# Designing a minibinder against a Nocardia RidA family protein

The binder covers a largely hydrophobic patch on a RidA family protein from Nocardia cyriacigeorgica, formed by a helical stretch, neighbouring strands and loops. The binder has 63 residues and presents both strands and a helix to this surface.

Target sequence: MQLTPRPRRQPDRVPGIGRNARLMEHQSEHATILGGWTGGRSSGWCDGRHVSVGPDTVRAMVSTSHNPAGAQPPAPGFAHATAAKGSTIIHLSGQVGVDESGVVADGLAAQTAQALINLGKALEAAGGTAADLVSVRFYVVDWDPSKFAELGAGGAAAREHYAFPETAVTLVGVAALFTPEHLIEVEGVAVVA

Starting binder: MKFRQINEDGYIYFYLKDDDGEEYLPARFPDKKGVPADYEIDVPDDDPFFNFMLYMLMQMQQQ

Computed backbone of the complex, before any changes:
């Protein structure tokens, strides 16, 4: 997947995000996605927990999302904490944007996608599934907000291969990774029922 | 949903549109490199990683 830049004119002023009491109340009571703070309704699932059909139903509720009292209401798809009961804890080493042939993907978006795909592969090799992921950490070389779209595009591309659930998430900028060509590294923890 | 990032005049601007055409325009952010860019991406509405990033972006606006 590629980011496709397009030239467009930009307004000089950026309006503030309109967060009225109705939107904030809605967000705190339901898992919503950003789209006026109502996007989580598109999932139709209860209280931010993952509900699945078929074989995954036996493993439903391995983890739950938790938010501390007085914290900002969570945006859809993310949790301040996750808690899980299970038989096996899987620690996933940091994954970088290198494919199975040893080729480093070109650019941050492609490396993000490949690193997340590699995370899913490592999880499967350890006996888990994407739904078992309970936390993830992103290490981005020289992070700043100008890289937001590239991470988003990479994440969206990876989701076609592995649909990770709501997890606890950390993203930090780093000066460098182990190999100079690597722009991102992703580690995670999973719990299998 | 559609997410758009525009880097222009030393600032970064973000826009969000859903299928109903709604658009949110967060506050602009300084762009250290100042290289013009205009990205538009389609993201599934239920993408947890993207939603985490949007949450963090919105926290930055509450300065």
């Amino acid at each position: 997947m590629q980011l496709t830049p397009r030239p467009r004119r930009q307004p000089d002023r950026v309006p503030g995000i309109g967060r009225n009491a109705r939107l904030m109340e809605h967000q705190s009571e339901h898992a919503t996605i950003l789209g006026g703070w109502t996007g989580g309704r598109s999932s139709g699932w209860c209280d931010g927990r993952h509900v699945s059909v078929g074989p995954d139903t036996v493993r439903a509720m391995v983890s739950t999302s938790h938010n501390p009292a007085g914290a900002q209401p969570p945006a859809p798809g993310f949790a301040h904490a996750t808690a899980a009961k299970g038989s096996t804890i899987i620690h996933l080493s940091g994954q970088v944007g290198v494919d199975e042939s040893g080729v480093v993907a070109d650019g941050l978006a492609a490396q993000t996608a490949q690193a997340l795909i590699n995370l899913g592969k490592a999880l499967e090799a350890a006996g888990g599934t994407a739904a078992d992921l309970v936390s993830v950490r992103f290490y981005v070389v020289d992070w700043d907000p100008s890289k937001f779209a590239e991470l988003g595009a990479g994440g969206a591309a990876a989701r076609e291969h592995y649909a990770f659930p709501e997890t606890a998430v950390t993203l930090v900028g780093v000066a460098a990774l182990f190999t100079p060509e690597h722009l991102i590294e992703v580690e995670g923890v999973a719990v299998v029922a | 949903m559609k997410f758009r990032q525009i880097n222009e005049d030393g600032y970064i601007y973000f826009y969000l549109k859903d299928d109903d055409g709604e658009e949110y325009l967060p506050a602009r952010f300084p762009d250290k490199k100042g290289v013009p860019a205009d990205y538009e991406i389609d993201v599934p509405d239920d993408d947890p990683f993207f939603n985490f990033m949007l949450y963090m972006l919105m926290q930055m606006q509450q300065q």

All structures and binding effects here are model predictions, not experimental findings. Each design modifies the current lead, initially the starting binder. Changed residues always belong to the binder.

## 1. Met58 to Leu

The helix residue Met58 rests against the target's Ile17. How does Leu affect affinity?

No discernible effect is predicted, so the lead stands. Leu58 keeps no steady contact, suggesting that the Ile17 contact contributes little.

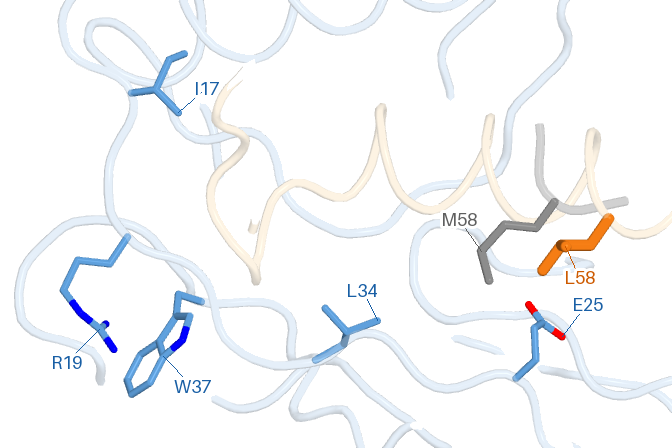
Met58 to Leu near target Ile17, with the old side chain gray, the new one orange and target residues blue. Only one of the repeated predictions is pictured each time, with dashes for its possible hydrogen bonds; the description keeps to bonds found in a majority of the models.

## 2. Phe29 to Leu

Phe29, on the third strand, has no steady target contact. Does the binder attach better with Leu?

Yes, it is predicted to attach better, and this becomes the current lead. Leu29 meets the target's Pro145; the smaller, more flexible side chain may fit that nonpolar ring better.

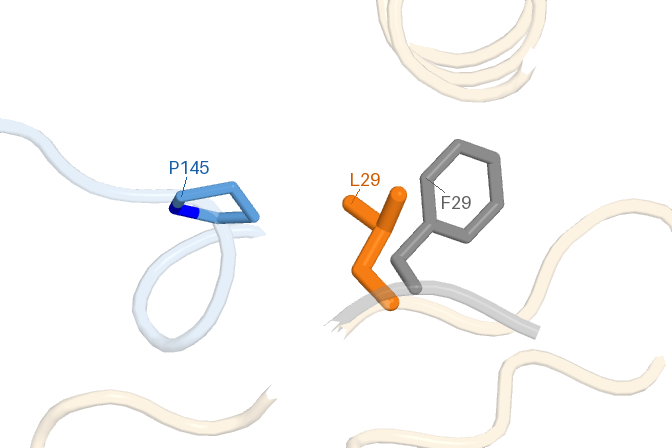
Phe29 to Leu beside target Pro145.

## 3. Asp45 to Asn and Phe52 to Trp

The loop residue Asp45 makes no lasting contact. Phe52, in the helix, lies against target Gly77, Phe78, Val169 and Leu171, and forms a backbone hydrogen bond with Pro76. Does this variant bind more tightly?

No, predicted binding is essentially unchanged, and neither change is kept. Asn45 stays free and Trp52 retains the same partners, so the site appears to accept a larger ring.

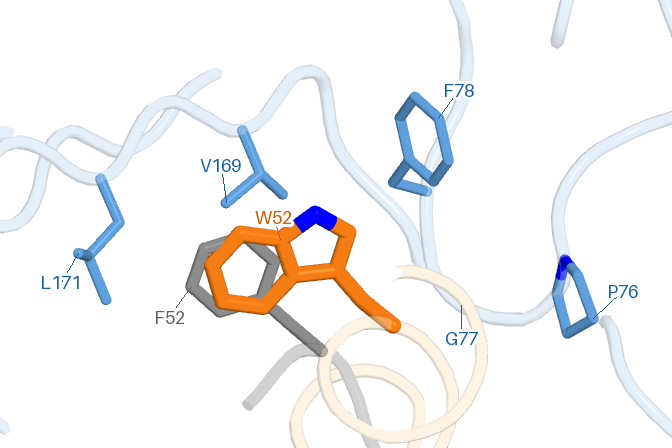
Phe52 to Trp among target Pro76, Gly77, Phe78, Val169 and Leu171.

## 4. Pro44 to Glu

Pro44, in the loop before the helix, touches target Ala156 and Arg159. What is the consequence of Glu?

Predicted binding is enhanced, giving a new lead. Glu44 forms a salt bridge with Arg159, which probably outweighs the loss of binder Asp46's backbone hydrogen bond to that arginine.

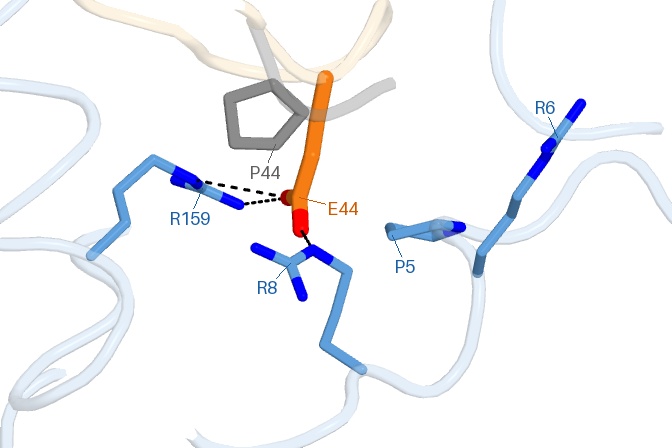
Pro44 to Glu, with target Pro5, Arg6, Arg8 and Arg159.

## 5. Tyr13 to Glu and Glu40 to Ala

Neither strand residue steadily touches the target in the current lead. Is the result stronger, weaker or the same?

It is a weaker binder in the model, and is dropped. The replacements make no steady contact either, yet the binder adopts a different pose. Contacts do not explain this; an effect on the binder's own sheet is possible.

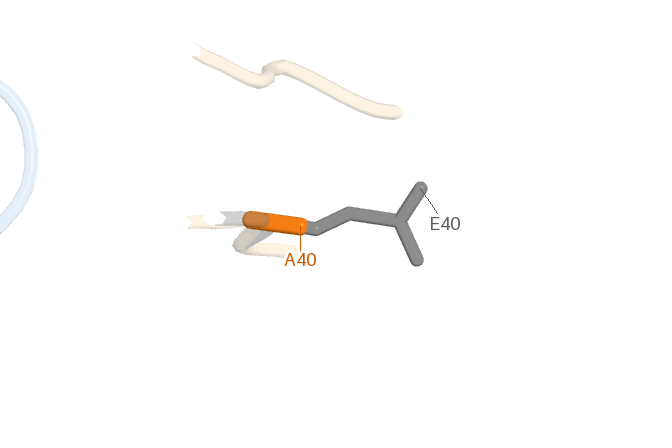
Glu40 to Ala, with no target residue close enough to draw.

## 6. Leu57 to Ile and Gln62 to Asn

Leu57, in the helix, leans on target Phe148, while Gln62 is free near the chain's end. What happens to affinity?

Predicted affinity increases, and both changes carry forward. Ile57 reaches Pro145 as well as Phe148, and Asn62 remains free. Better hydrophobic packing is plausible, though neither change is tested alone.

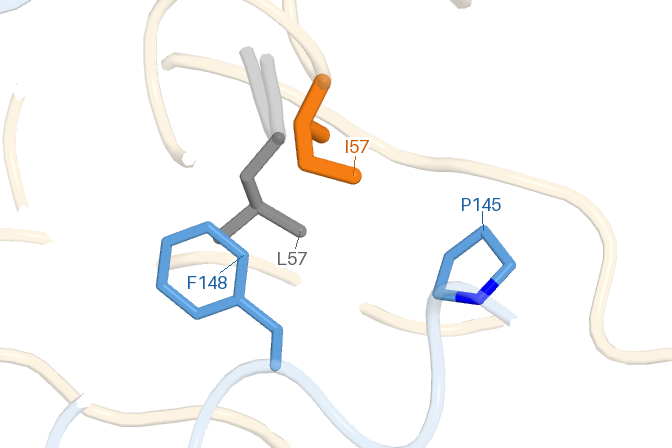
Leu57 to Ile beside target Pro145 and Phe148.

## 7. Pro26 to Ile and Glu44 to Asp

Pro26, on the third strand, now lacks steady contacts; Glu44 pairs with target Arg159. Does the changed binder attach better?

Yes, the model has it attaching better, so it takes the lead. Ile26 stays off the target and Asp44 keeps the salt bridge. As the pose shifts, binder Asp47 also pairs with Arg159, Phe49 reaches Gly155 and Met53 reaches Gly152, while Phe3, Phe50 and Leu54 leave the target's Phe148. The gain may reflect this reseating, which either change could cause.

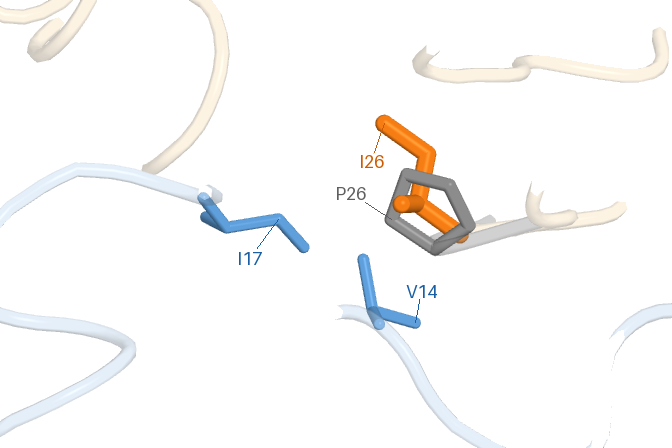
Pro26 to Ile near target Val14 and Ile17.

## 8. Tyr24 to Glu and Asp44 to Glu

Tyr24, on the third strand, touches target Pro15, and Asp44 pairs with Arg159. Is binding tighter after these changes?

No, it is computed to be about the same, and the lead stays. Glu24 loses the contact and Glu44 only grazes Arg159. A new salt bridge between binder Glu8 and target Arg8 may compensate.

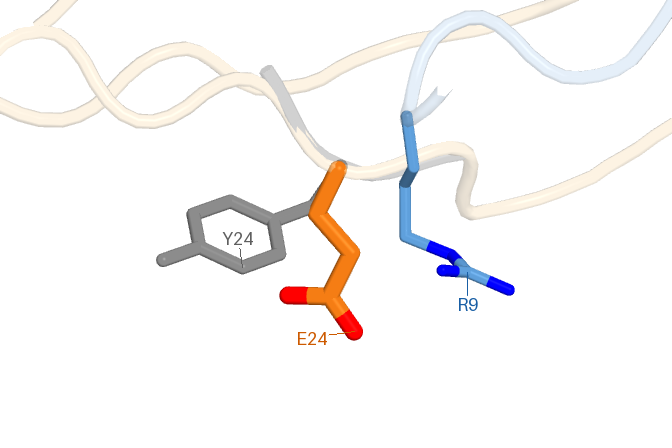
Tyr24 to Glu near target Arg9.

## 9. Arg4 to Met and Glu8 to Asp

On the first strand, Arg4 has no steady partner and Glu8 pairs with target Arg6. What follows for binding?

Predicted binding is unaltered, so neither change is retained. Met4 touches target Arg9 and Asp8 pairs with Arg8. These neighbouring arginines may be interchangeable partners for an acid.

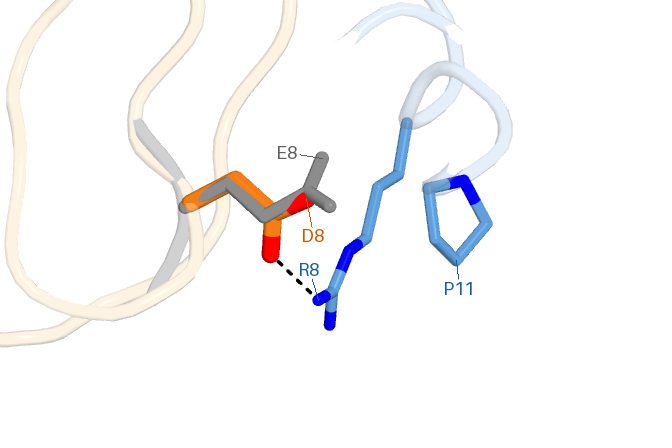
Glu8 to Asp beside target Arg8 and Pro11.

## 10. Asp38 to Ile and Pro48 to Leu

Asp38, on the fourth strand, now has no lasting contact. Pro48 starts the helix against target Gly77, Pro165 and Glu166. Is this variant stronger, weaker or the same?

It is predicted to be far weaker and is discarded. The model cannot place it reliably, so contacts offer no explanation. Proline suits helix starts and its loss may matter, but Ile38 could also be responsible.

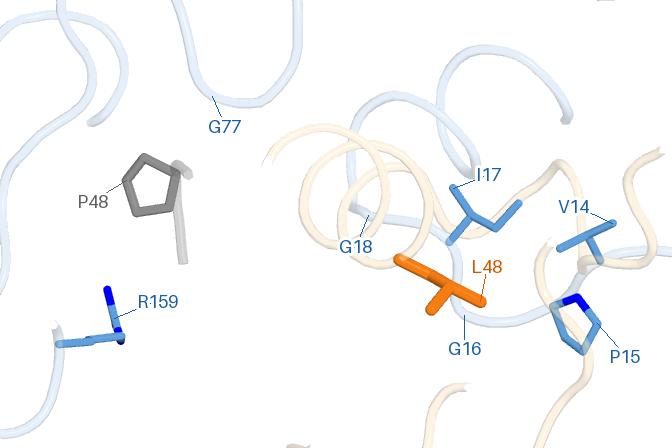
Pro48 to Leu laid onto the earlier pose, with target residues including Gly77 and Arg159.

## 11. Phe49 to Pro and Met60 to Arg

Both are helix residues: Phe49 contacts target Phe138, Leu151 and Gly155, and Met60 contacts Pro145 and Phe148. How does affinity respond?

Predicted affinity falls sharply, and the lead stands. No dependable pose emerges. Removing an aromatic ring or putting charge against a hydrophobic patch could each account for this.

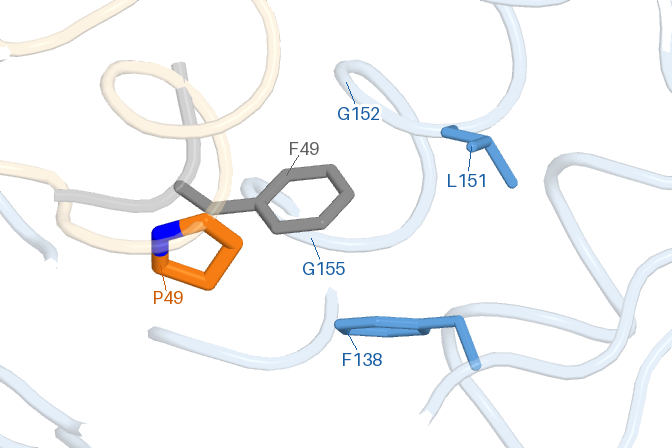
Phe49 to Pro, with target Phe138, Leu151, Gly152 and Gly155.

## 12. Asp38 to Tyr

Asp38 has no steady hold on the target. Does the binder attach better with Tyr?

No, it is predicted to attach less well, and Asp stays. Tyr38 only brushes target Arg13, while binder Tyr55 loses Pro76 and Met56 loses Leu171. Both replacements tried here remove an acid, which may suit the target's arginine-rich N-terminal region.

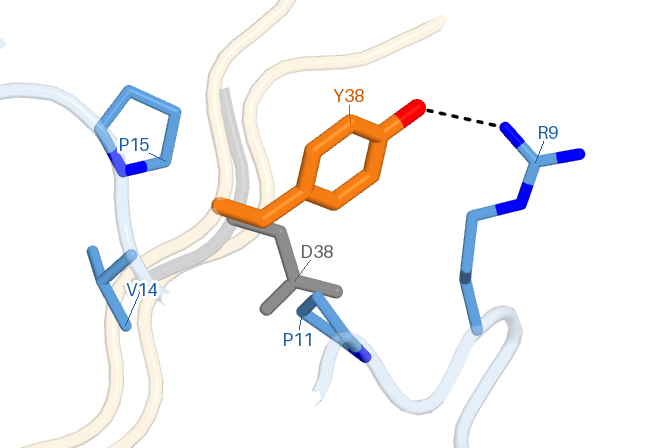
Asp38 to Tyr near target Arg9, Pro11, Val14 and Pro15.

## 13. Ile12 to Val and Met56 to Arg

Ile12, on the second strand, touches target Pro145 and Ser146. Met56, in the helix, lies against Phe148 and Leu171. Does this design bind more tightly?

No, modelled binding is weaker, and both changes are dropped. Val12 keeps only Ser146, Arg56 has no steady partner, and binder Asp47 loses its bridge to Arg159. Despite new packing elsewhere, a shorter side chain and a charged one probably cover this nonpolar surface less well.

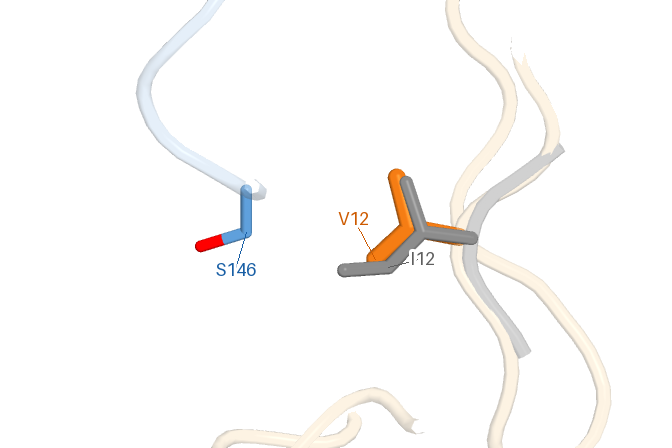
Ile12 to Val beside target Ser146.

## 14. Glu23 to Gln

Glu23, on the third strand, makes no persistent contact. What is the consequence of removing its charge?

Binding is predicted to be unaltered, so the lead remains. Gln23 is also unengaged, suggesting that this charge matters little.

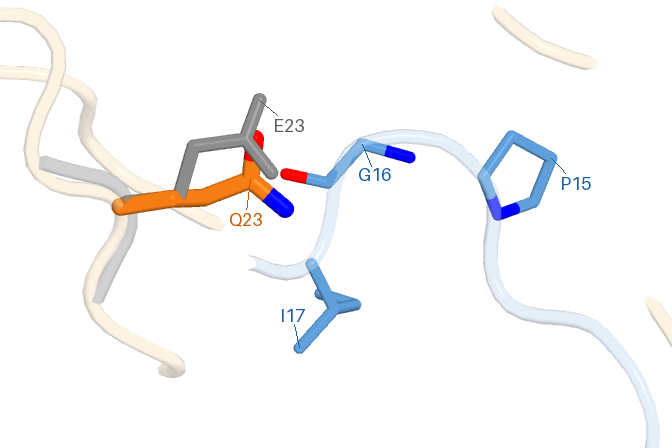
Glu23 to Gln near target Pro15, Gly16 and Ile17.

## 15. Glu8 to His and Leu16 to Phe

Glu8 pairs with target Arg6, while Leu16, on the second strand, has no steady partner. Is the result stronger, weaker or the same?

A weaker binder is predicted, and it is set aside. His8 touches target Gln10 and Phe16 touches Ile33, but the salt bridge disappears and binder Met56 leaves Leu171. The new contacts apparently fail to offset those losses.

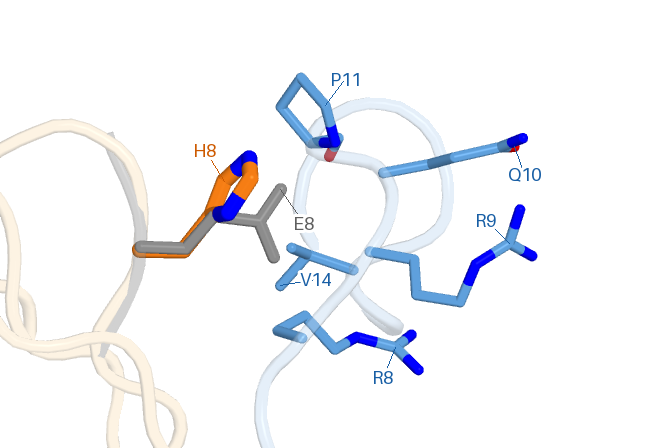
Glu8 to His near target Arg8, Arg9, Gln10, Pro11 and Val14.

## What this target wants

Design 7 is the best overall, with a confidently modelled interface and far better predicted binding than the start. It carries Pro26 to Ile, Phe29 to Leu, Pro44 to Asp, Leu57 to Ile and Gln62 to Asn.

Final binder: MKFRQINEDGYIYFYLKDDDGEEYLIARLPDKKGVPADYEIDVDDDDPFFNFMLYMIMQMQNQ

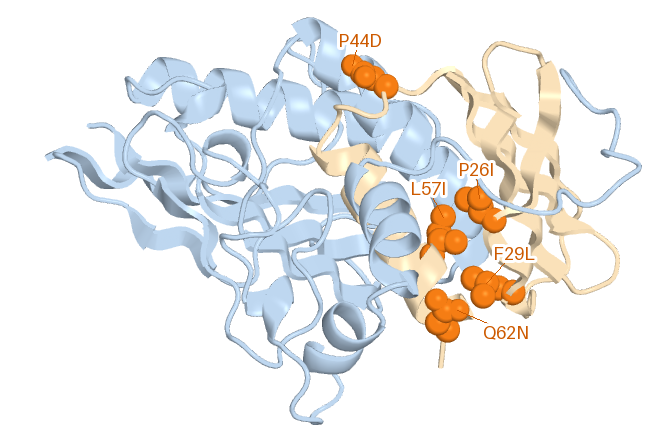
The final complex, with the target pale blue, the binder pale orange and changed side chains as orange spheres.

The predictions favor hydrophobic cover for the target's Pro145 and Phe148, supplied by binder Ile12, Phe14, Leu29, Met53, Met56, Ile57 and Met60. Aromatic residues extend the interface: Phe49 against target Phe138 and Leu151, Phe or Trp at 52 against Phe78 and Val169, and Tyr55 hydrogen bonding to Gln72.

At the edges, they favor acids at binder positions 44 and 47 for target Arg159, and at position 8 for Arg6 or Arg8. Asp38 is worth keeping despite lacking a steady contact.

They argue against Tyr38 and, less certainly because these changes come in pairs, against Arg at 56 or 60, replacing Pro48 or Phe49, and losing the acid at 8. Even residues off the interface deserve care, as the paired change at 13 and 40 suggests.